Mutating a minibinder against a bacterial DUF503 domain-containing protein

Target sequence: MNVGVLILILQIPGCSSLKEKRGRLKPLLSRLQKEFKLSAAEVDDHDIWGRTVVACALVSNNAQHTQSALQKVANWVEREWRDMQLEDAQIEII

Starting binder, the first template: MKIRIYSSASSKEEKKASFEEFFSEYSDETVEAIVKLIAEALKKNPDVDSEIAEEWIKELEKALEKKESGEALVNVLYKASVSMNQ

Predicted complex (target, then binder):
């Protein structure tokens, strides 16, 4: 059993309030949780409009599969989630 | 885009160093949030051995209740990881 952690550091261009940030962030978290079956939440930069730090966690029986799955998620966010810009992604397998 | 992957898992010493490096960029509060997220993931996953997952959850929740430092939480993660991967 392995636990993968993905950290996504995202810029939110043109965001001008915490209310707007939450409105942009909620759909991303929902997609990560429902489509990719991840536990996902904002873990830092809560009071910063133009930036967020999102963590995702995935449990599996195969560490290489976990790493590949999280890489695909990060690539998908960068390529498909045009509402935000991916600044950095970090993966650790625990 | 660069995806930094921290785990190469070639030895126990390298694994501990990898955990410390990965978490070194984050505040104690952020590490706590990540650990809580890991505990949630363990509770929700039906495909893992429930006894092993319950032991992980127990140790992580115990450390969270003690309001351990970020460094202490990372050490708990490391120890649980080693115990599971015997």
């Amino acid at each position: 059993m392995n636990v993968g952690v993905l950290i996504l550091i995202l810029q939110i261009p043109g965001c001008s309030s915490l209310k707007e940030k939450r409105g942009r962030l909620k759909p991303l978290l929902s997609r990560l949780q429902k489509e990719f079956k991840l536990s996902a939440a904002e873990v830092d930069d809560h009071d910063i409009w133009g930036r967020t730090v999102v963590a995702c966690a995935l449990v599996s029986n195969n560490a290489q599969h976990t790493q590949s799955a999280l890489q695909k998620v990060a690539n998908w966010v960068e390529r498909e989630w045009r509402d935000m810009q991916l600044e950095d992604a970090q993966i650790e397998i625990i | 885009m660069k995806i930094r992957i921290y785990s190469s898992a070639s030895s126990k010493e390298e694994k501990k160093a990898s955990f410390e490096e990965f978490f070194s960029e984050y505040s104690d509060e952020t590490v706590e949030a990540i650990v809580k997220l890991i505990a949630e993931a363990l509770k929700k996953n039906p495909d893992v051995d429930s006894e092993i997952a319950e032991e992980w959850i127990k140790e992580l929740e115990k450390a969270l209740e003690k309001k351990e430092s970020g460094e202490a939480l990372v050490n708990v993660l490391y120890k649980a990881s080693v115990s599971m991967n015997q």

Nothing here was measured; every structure and every effect on binding is a prediction.

1. The predicted affinity conferred by Y6F, F22K and L37V trailed that of the template. Binder F22 had lain across target strand residues V5, I7, Q90, I91 and E92, whereas K22 reached only E92, forming a salt bridge. V37 gained a backbone hydrogen bond to target S39 but lost A40, and F6 lost its backbone pairing with target I91. The new polar bonds probably could not repay the lost packing.

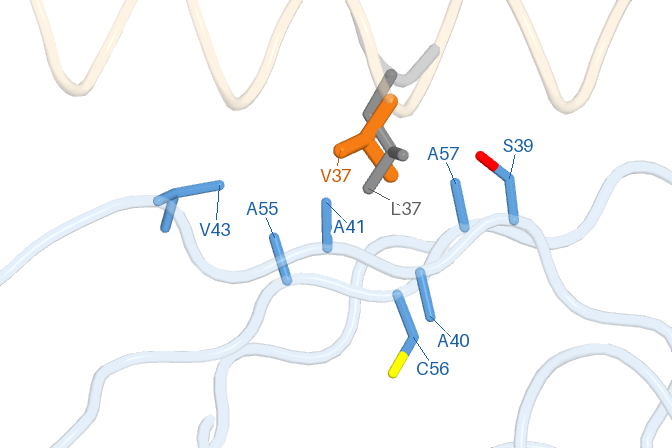
L37V near target S39, A40 and A55 to A57, with the old side chain gray, the new one orange and target residues blue. Here and below, any dashes link polar atoms that lie close in one sampled model; some don't hold up in repeat predictions, and the text doesn't count them.

2. Were the binder to take on E25P, A33N and N45Q, the predicted result would be an improvement in binding. N33, in helix 2, kept alanine's contact with target V43 and added a hydrogen bond to its backbone, while binder T30 lost one there. Q45 met target V59 as asparagine had. P25 gave up a hydrogen bond to target Q90 but may have stiffened its loop. No mutation could be credited alone, and all three entered the template.

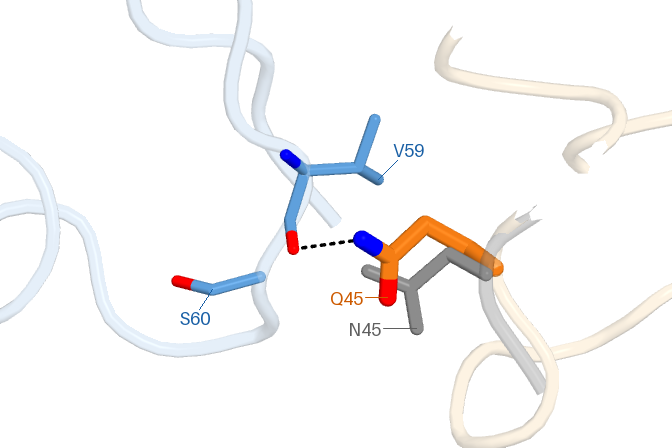
N45Q beside target V59 and S60.

3. Modelled engagement of the target by the F22L, E40N, S81T variant waned sharply. L22 retained target I7, Q90 and E92 but no longer reached V5 or I91. N40 still only grazed target S39, and T81 still touched target I94. The likeliest cause was that leucine covered less of the strands than a phenyl ring.

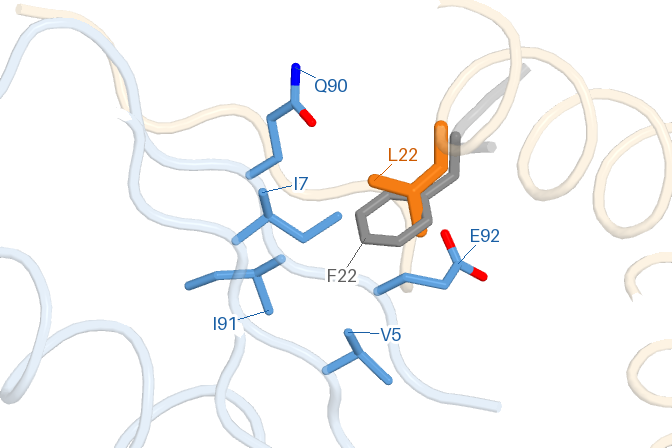
F22L among target V5, I7 and Q90 to E92.

4. The computed affinity conferred by F23H, I38L and Q45E fell far below the template's. The more polar H23 lost phenylalanine's contact with target I94, and E45 stayed against target V59 without hydrogen bonding to its backbone. Glutamate lacks the amide donor of asparagine and glutamine, which could explain this. L38 kept target V3 and V5, so its contacts revealed no penalty.

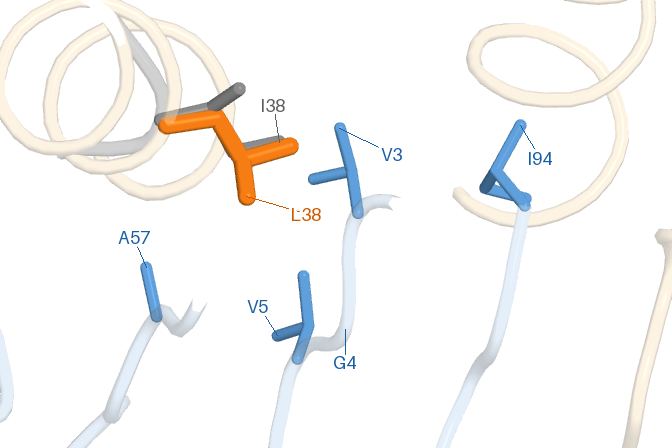
I38L near target V3, V5, A57 and I94.

5. With Y6F, F19I and M84L, the expected result was stronger binding. F6 lost tyrosine's hydrogen bond to target Q90 but, unlike in design 1, stayed against Q90 and E92 and paired with the I91 backbone. I19, in helix 1, kept target E92 and I94 and added a hydrogen bond from its own backbone to E92, perhaps because a smaller side chain let the helix settle. Position 84 made no lasting contact before or after, though neighboring N85 gained a hydrogen bond to the backbone of target M1. This design became the template.

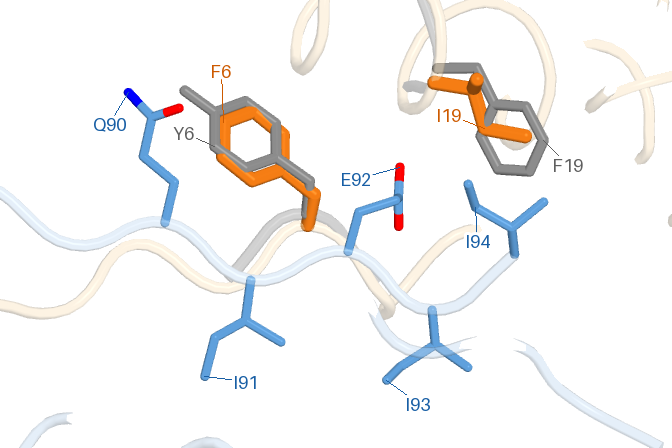
Y6F and F19I along target Q90 to I94.

6. Predicted engagement by the L37F, L42R, I52K variant weakened. F37, in helix 2, kept leucine's partners and added target A41 and V43, yet binder F23, Y26 and T30 lost contacts, suggesting that the ring crowded the interface. R42 traded target M1 for V3, and K52 also lost that methionine. Charged side chains probably suited this greasy patch poorly.

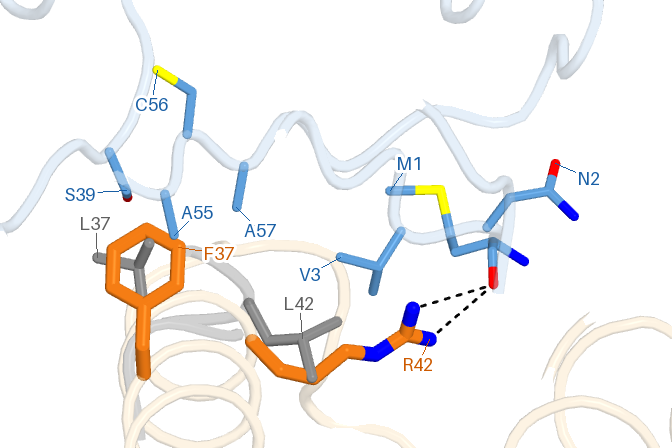
L37F and L42R near target M1, V3, S39 and A55 to A57.

7. The predicted affinity conferred by I19M, F22E and Y26F lagged far behind the template's. Neither M19 nor E22 held any steady contact with the target. F26 kept target I7 but, lacking a hydroxyl, lost the hydrogen bond to Q90. A carboxylate at position 22 would have faced nonpolar side chains and the like charge of target E92, plausibly driving helix 1 away.

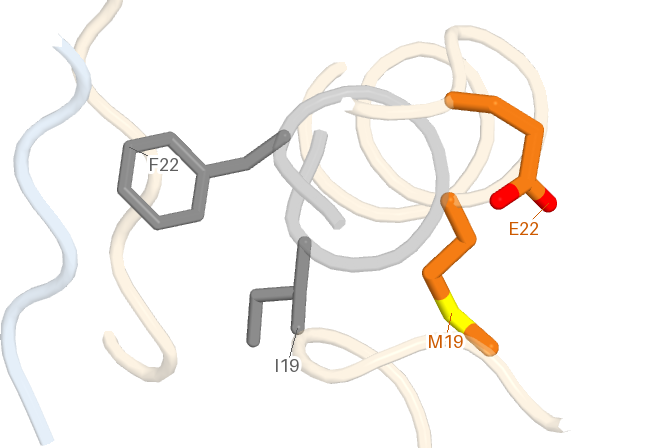
F22E and I19M, with the old binder laid onto the new pose and no target residue close enough to draw.

8. Were the binder to adopt F6Y, I19F and E40D, a loss of binding would be expected. Y6 regained its hydrogen bond to target Q90 and D40 formed one to target S39, while F19 lost the backbone bond to target E92. Two of these mutations reversed design 5, which supported the F6 and I19 pair without separating them from each other or from the change at position 40.

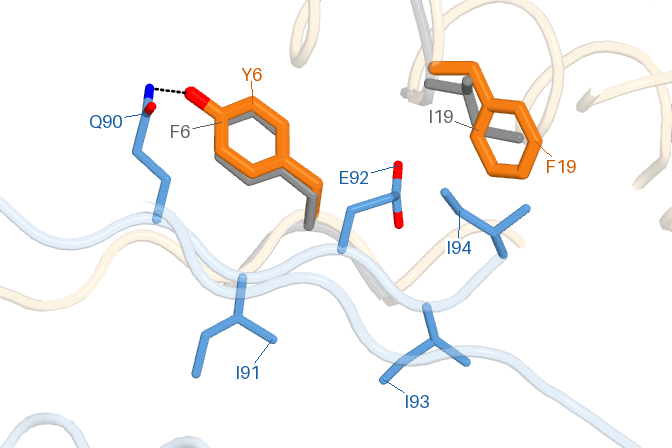
F6Y and I19F along target Q90 to I94.

9. Computed engagement by the F22Y, L37M, I52F variant declined. Y22 kept all of phenylalanine's partners and added hydrogen bonds to the backbones of target V5 and Q90. M37 matched leucine's contacts, while F52 only brushed target M1, which isoleucine had rested against. The contacts did not readily explain the loss, although burying a hydroxyl can cost more than its bonds return.

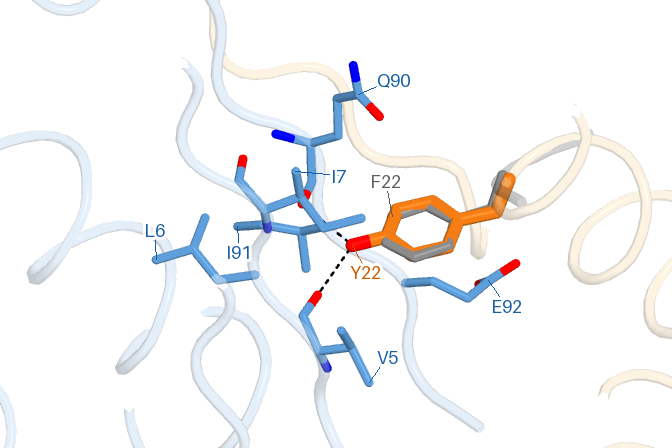
F22Y among target V5, I7 and Q90 to E92.

10. The modelled affinity conferred by R4S, F22L and N85M was lower than the template's. Binder R4 had formed a salt bridge with target D88, leaned on Q90 and paired with the A89 and I91 backbones; the short, neutral S4 kept only the I91 pairing. L22 lost target Q90 and I91, and M85 lost the hydrogen bond to target M1. Any of these losses could have contributed.

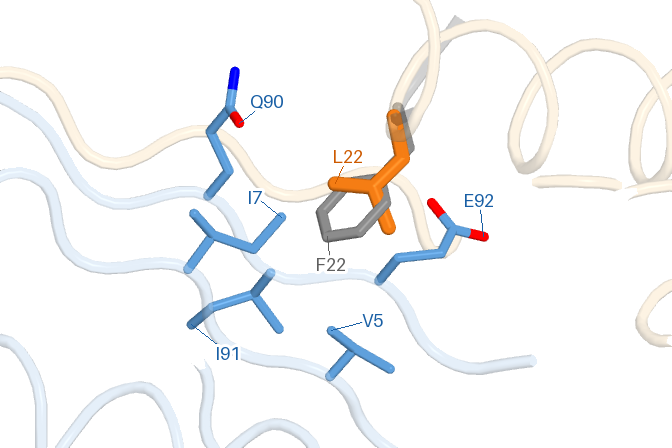
F22L beside target V5, I7 and Q90 to E92.

11. Taking on F6M, I38M and L42R was predicted to cost the binder heavily. M6 kept target E92 and the I91 backbone pairing but lost Q90. M38 reached beyond target V3 and V5 to I94, which binder W56 stopped touching. R42 kept target M1 and V59 but brought a charge to them. Flexible side chains may have fitted these surfaces less snugly than the originals.

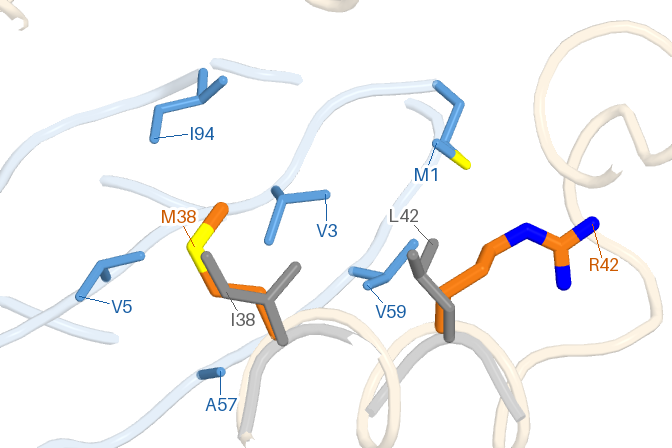
I38M and L42R near target M1, V3, V5, V59 and I94.

12. Predicted engagement by the F6R, I19N, T30H variant dropped steeply. R6 formed a salt bridge with target E92 but lost phenylalanine's packing and its backbone pairing with I91. N19 kept only the backbone bond to target E92, releasing I94. H30 preserved threonine's contacts with target V43 and D44. As in design 1, a salt bridge to E92 seemed a poor substitute for nonpolar coverage.

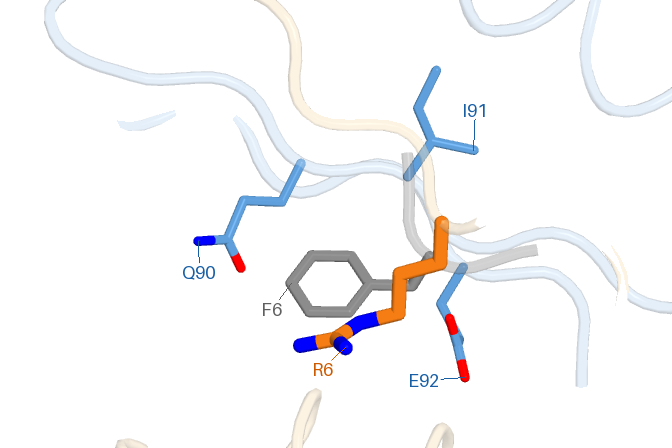
F6R beside target Q90, I91 and E92.

13. The computed affinity conferred by M1Q, I3L and W56M roughly equalled that of the template, which was retained. Q1 gave up methionine's contacts with target E78 and L86 to D88. L3 lost target A74 but kept Q71, A89 and I91, and M56 kept V3 while losing M1 and I94. These contacts may have been peripheral, or a new backbone pairing between binder K2 and target A89 may have compensated.

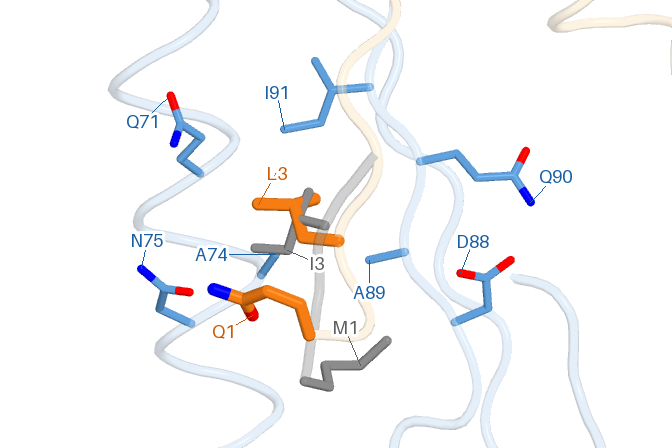
I3L and M1Q near target Q71, A74 and D88 to I91.

14. Were the binder to carry F23E, Y26Q and T30L, the predicted result would be a large loss of binding. E23 lost target I94, Q26 left target I7 and Q90 and merely skimmed D44, and L30 could not reproduce threonine's hydrogen bond to D44. The whole binder shifted on the target, suggesting that the two aromatic rings and that bond had helped position it.

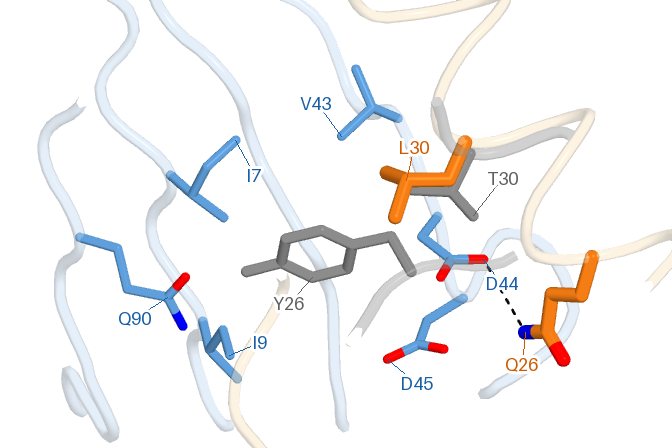
T30L and Y26Q near target I7, V43, D44 and Q90.

15. Modelled engagement by the M1Q, S81P, N85S variant diminished. Q1 retained only target E78, P81 lost serine's contact with target I94, and S85 lost the hydrogen bond to target M1. Since design 13 had tolerated M1Q, the other mutations were likelier causes, especially a proline that could distort helix 4.

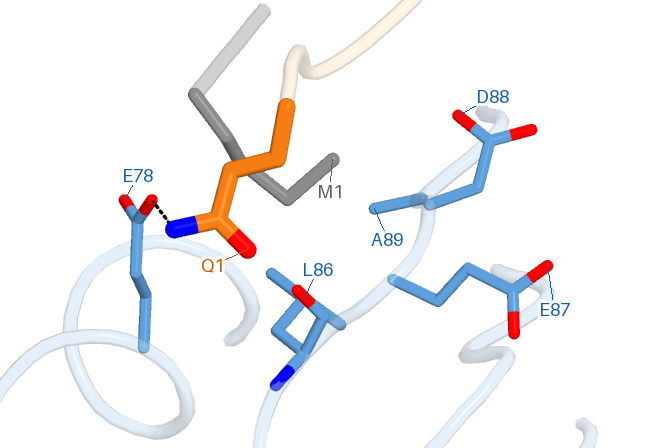
M1Q near target E78 and L86 to A89.

16. The predicted affinity conferred by K2H, A39I and I52V was about level with the template's, so none was carried forward. Binder position 2 only skirted the target before and after, and position 39 made no lasting contact. V52 kept isoleucine's contact with target M1, which K52 and F52 had largely lost, consistent with a preference for a compact aliphatic residue.

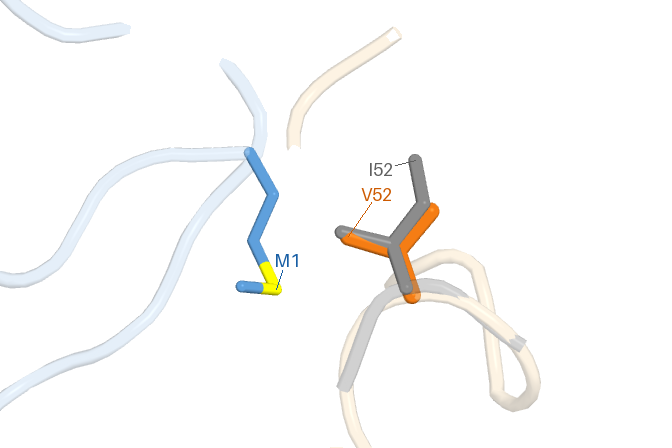
I52V beside target M1.

17. With R4H, S7I and I38A, the expected result was much weaker binding. H4 kept the backbone pairing but lost the salt bridge to target D88 and the contact with Q90. I7 touched target Q67 without serine's hydrogen bond and lost I93. A38 lost target V5 and hardly reached V3, probably leaving a gap beneath helix 2.

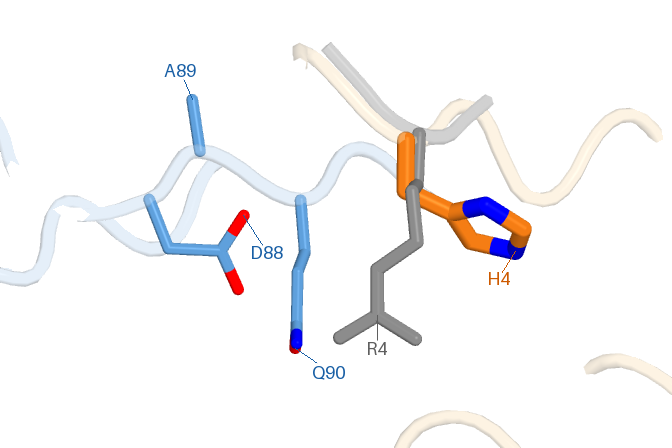
R4H beside target D88, A89 and Q90.

18. Computed engagement by the F6L, F22L, S81R variant waned. L6 kept its backbone pairing with target I91 but lost Q90 and E92, and L22 again lost target Q90 and I91. R81 touched target I94 as serine had. Leucine apparently could not match a flat ring's coverage at either position.

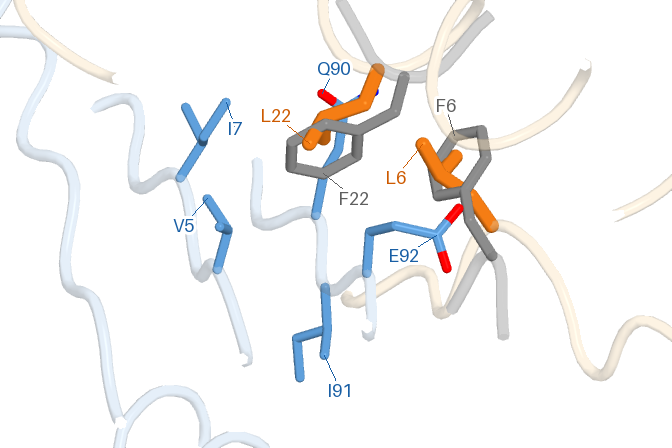
F22L and F6L near target V5, I7 and Q90 to E92.

Design 5 was the best overall, with a confidently modelled interface and far better predicted binding than the starting binder. It carried Y6F, F19I, E25P, A33N, N45Q and M84L.

Final sequence: MKIRIFSSASSKEEKKASIEEFFSPYSDETVENIVKLIAEALKKQPDVDSEIAEEWIKELEKALEKKESGEALVNVLYKASVSLNQ

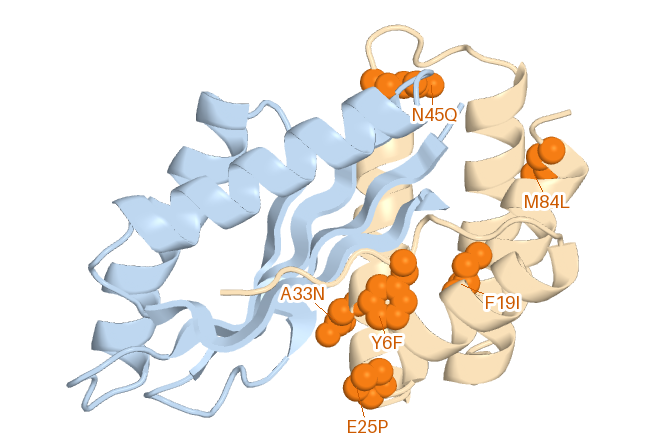
The final complex, with the target pale blue, the binder pale orange and the side chains that differ from the start as orange spheres.

Because mutations always came in groups, each positional preference is an inference. Along the target strand from D88 to I94, the predictions favored backbone pairing through binder positions 4 and 6, with arginine at 4 to reach target D88 and phenylalanine at 6. Over target V5, I7 and Q90 to I94, they favored a hydrophobic cluster of binder I19, F22, F23 and Y26, with the tyrosine hydroxyl bonding to Q90. Every design that replaced F22 fared worse.

On helix 2, the predictions favored aliphatic residues of the original size and shape: L37 against target A55 to A57, I38 against V3 and V5, and L42 against M1 and V59. Isoleucine or valine at 52 also suited target M1. Around the rim, they favored neutral hydrogen-bonding residues, with binder S7 by target Q67, T30 by D44, N33 by V43, Q45 by V59 and N85 by M1. Binder positions 1 to 3, 39 and 56 appeared more forgiving. The changes to avoid were charges on nonpolar patches, smaller side chains at 6, 22 or 38, proline in helix 4, and trading broad packing for a salt bridge to target E92.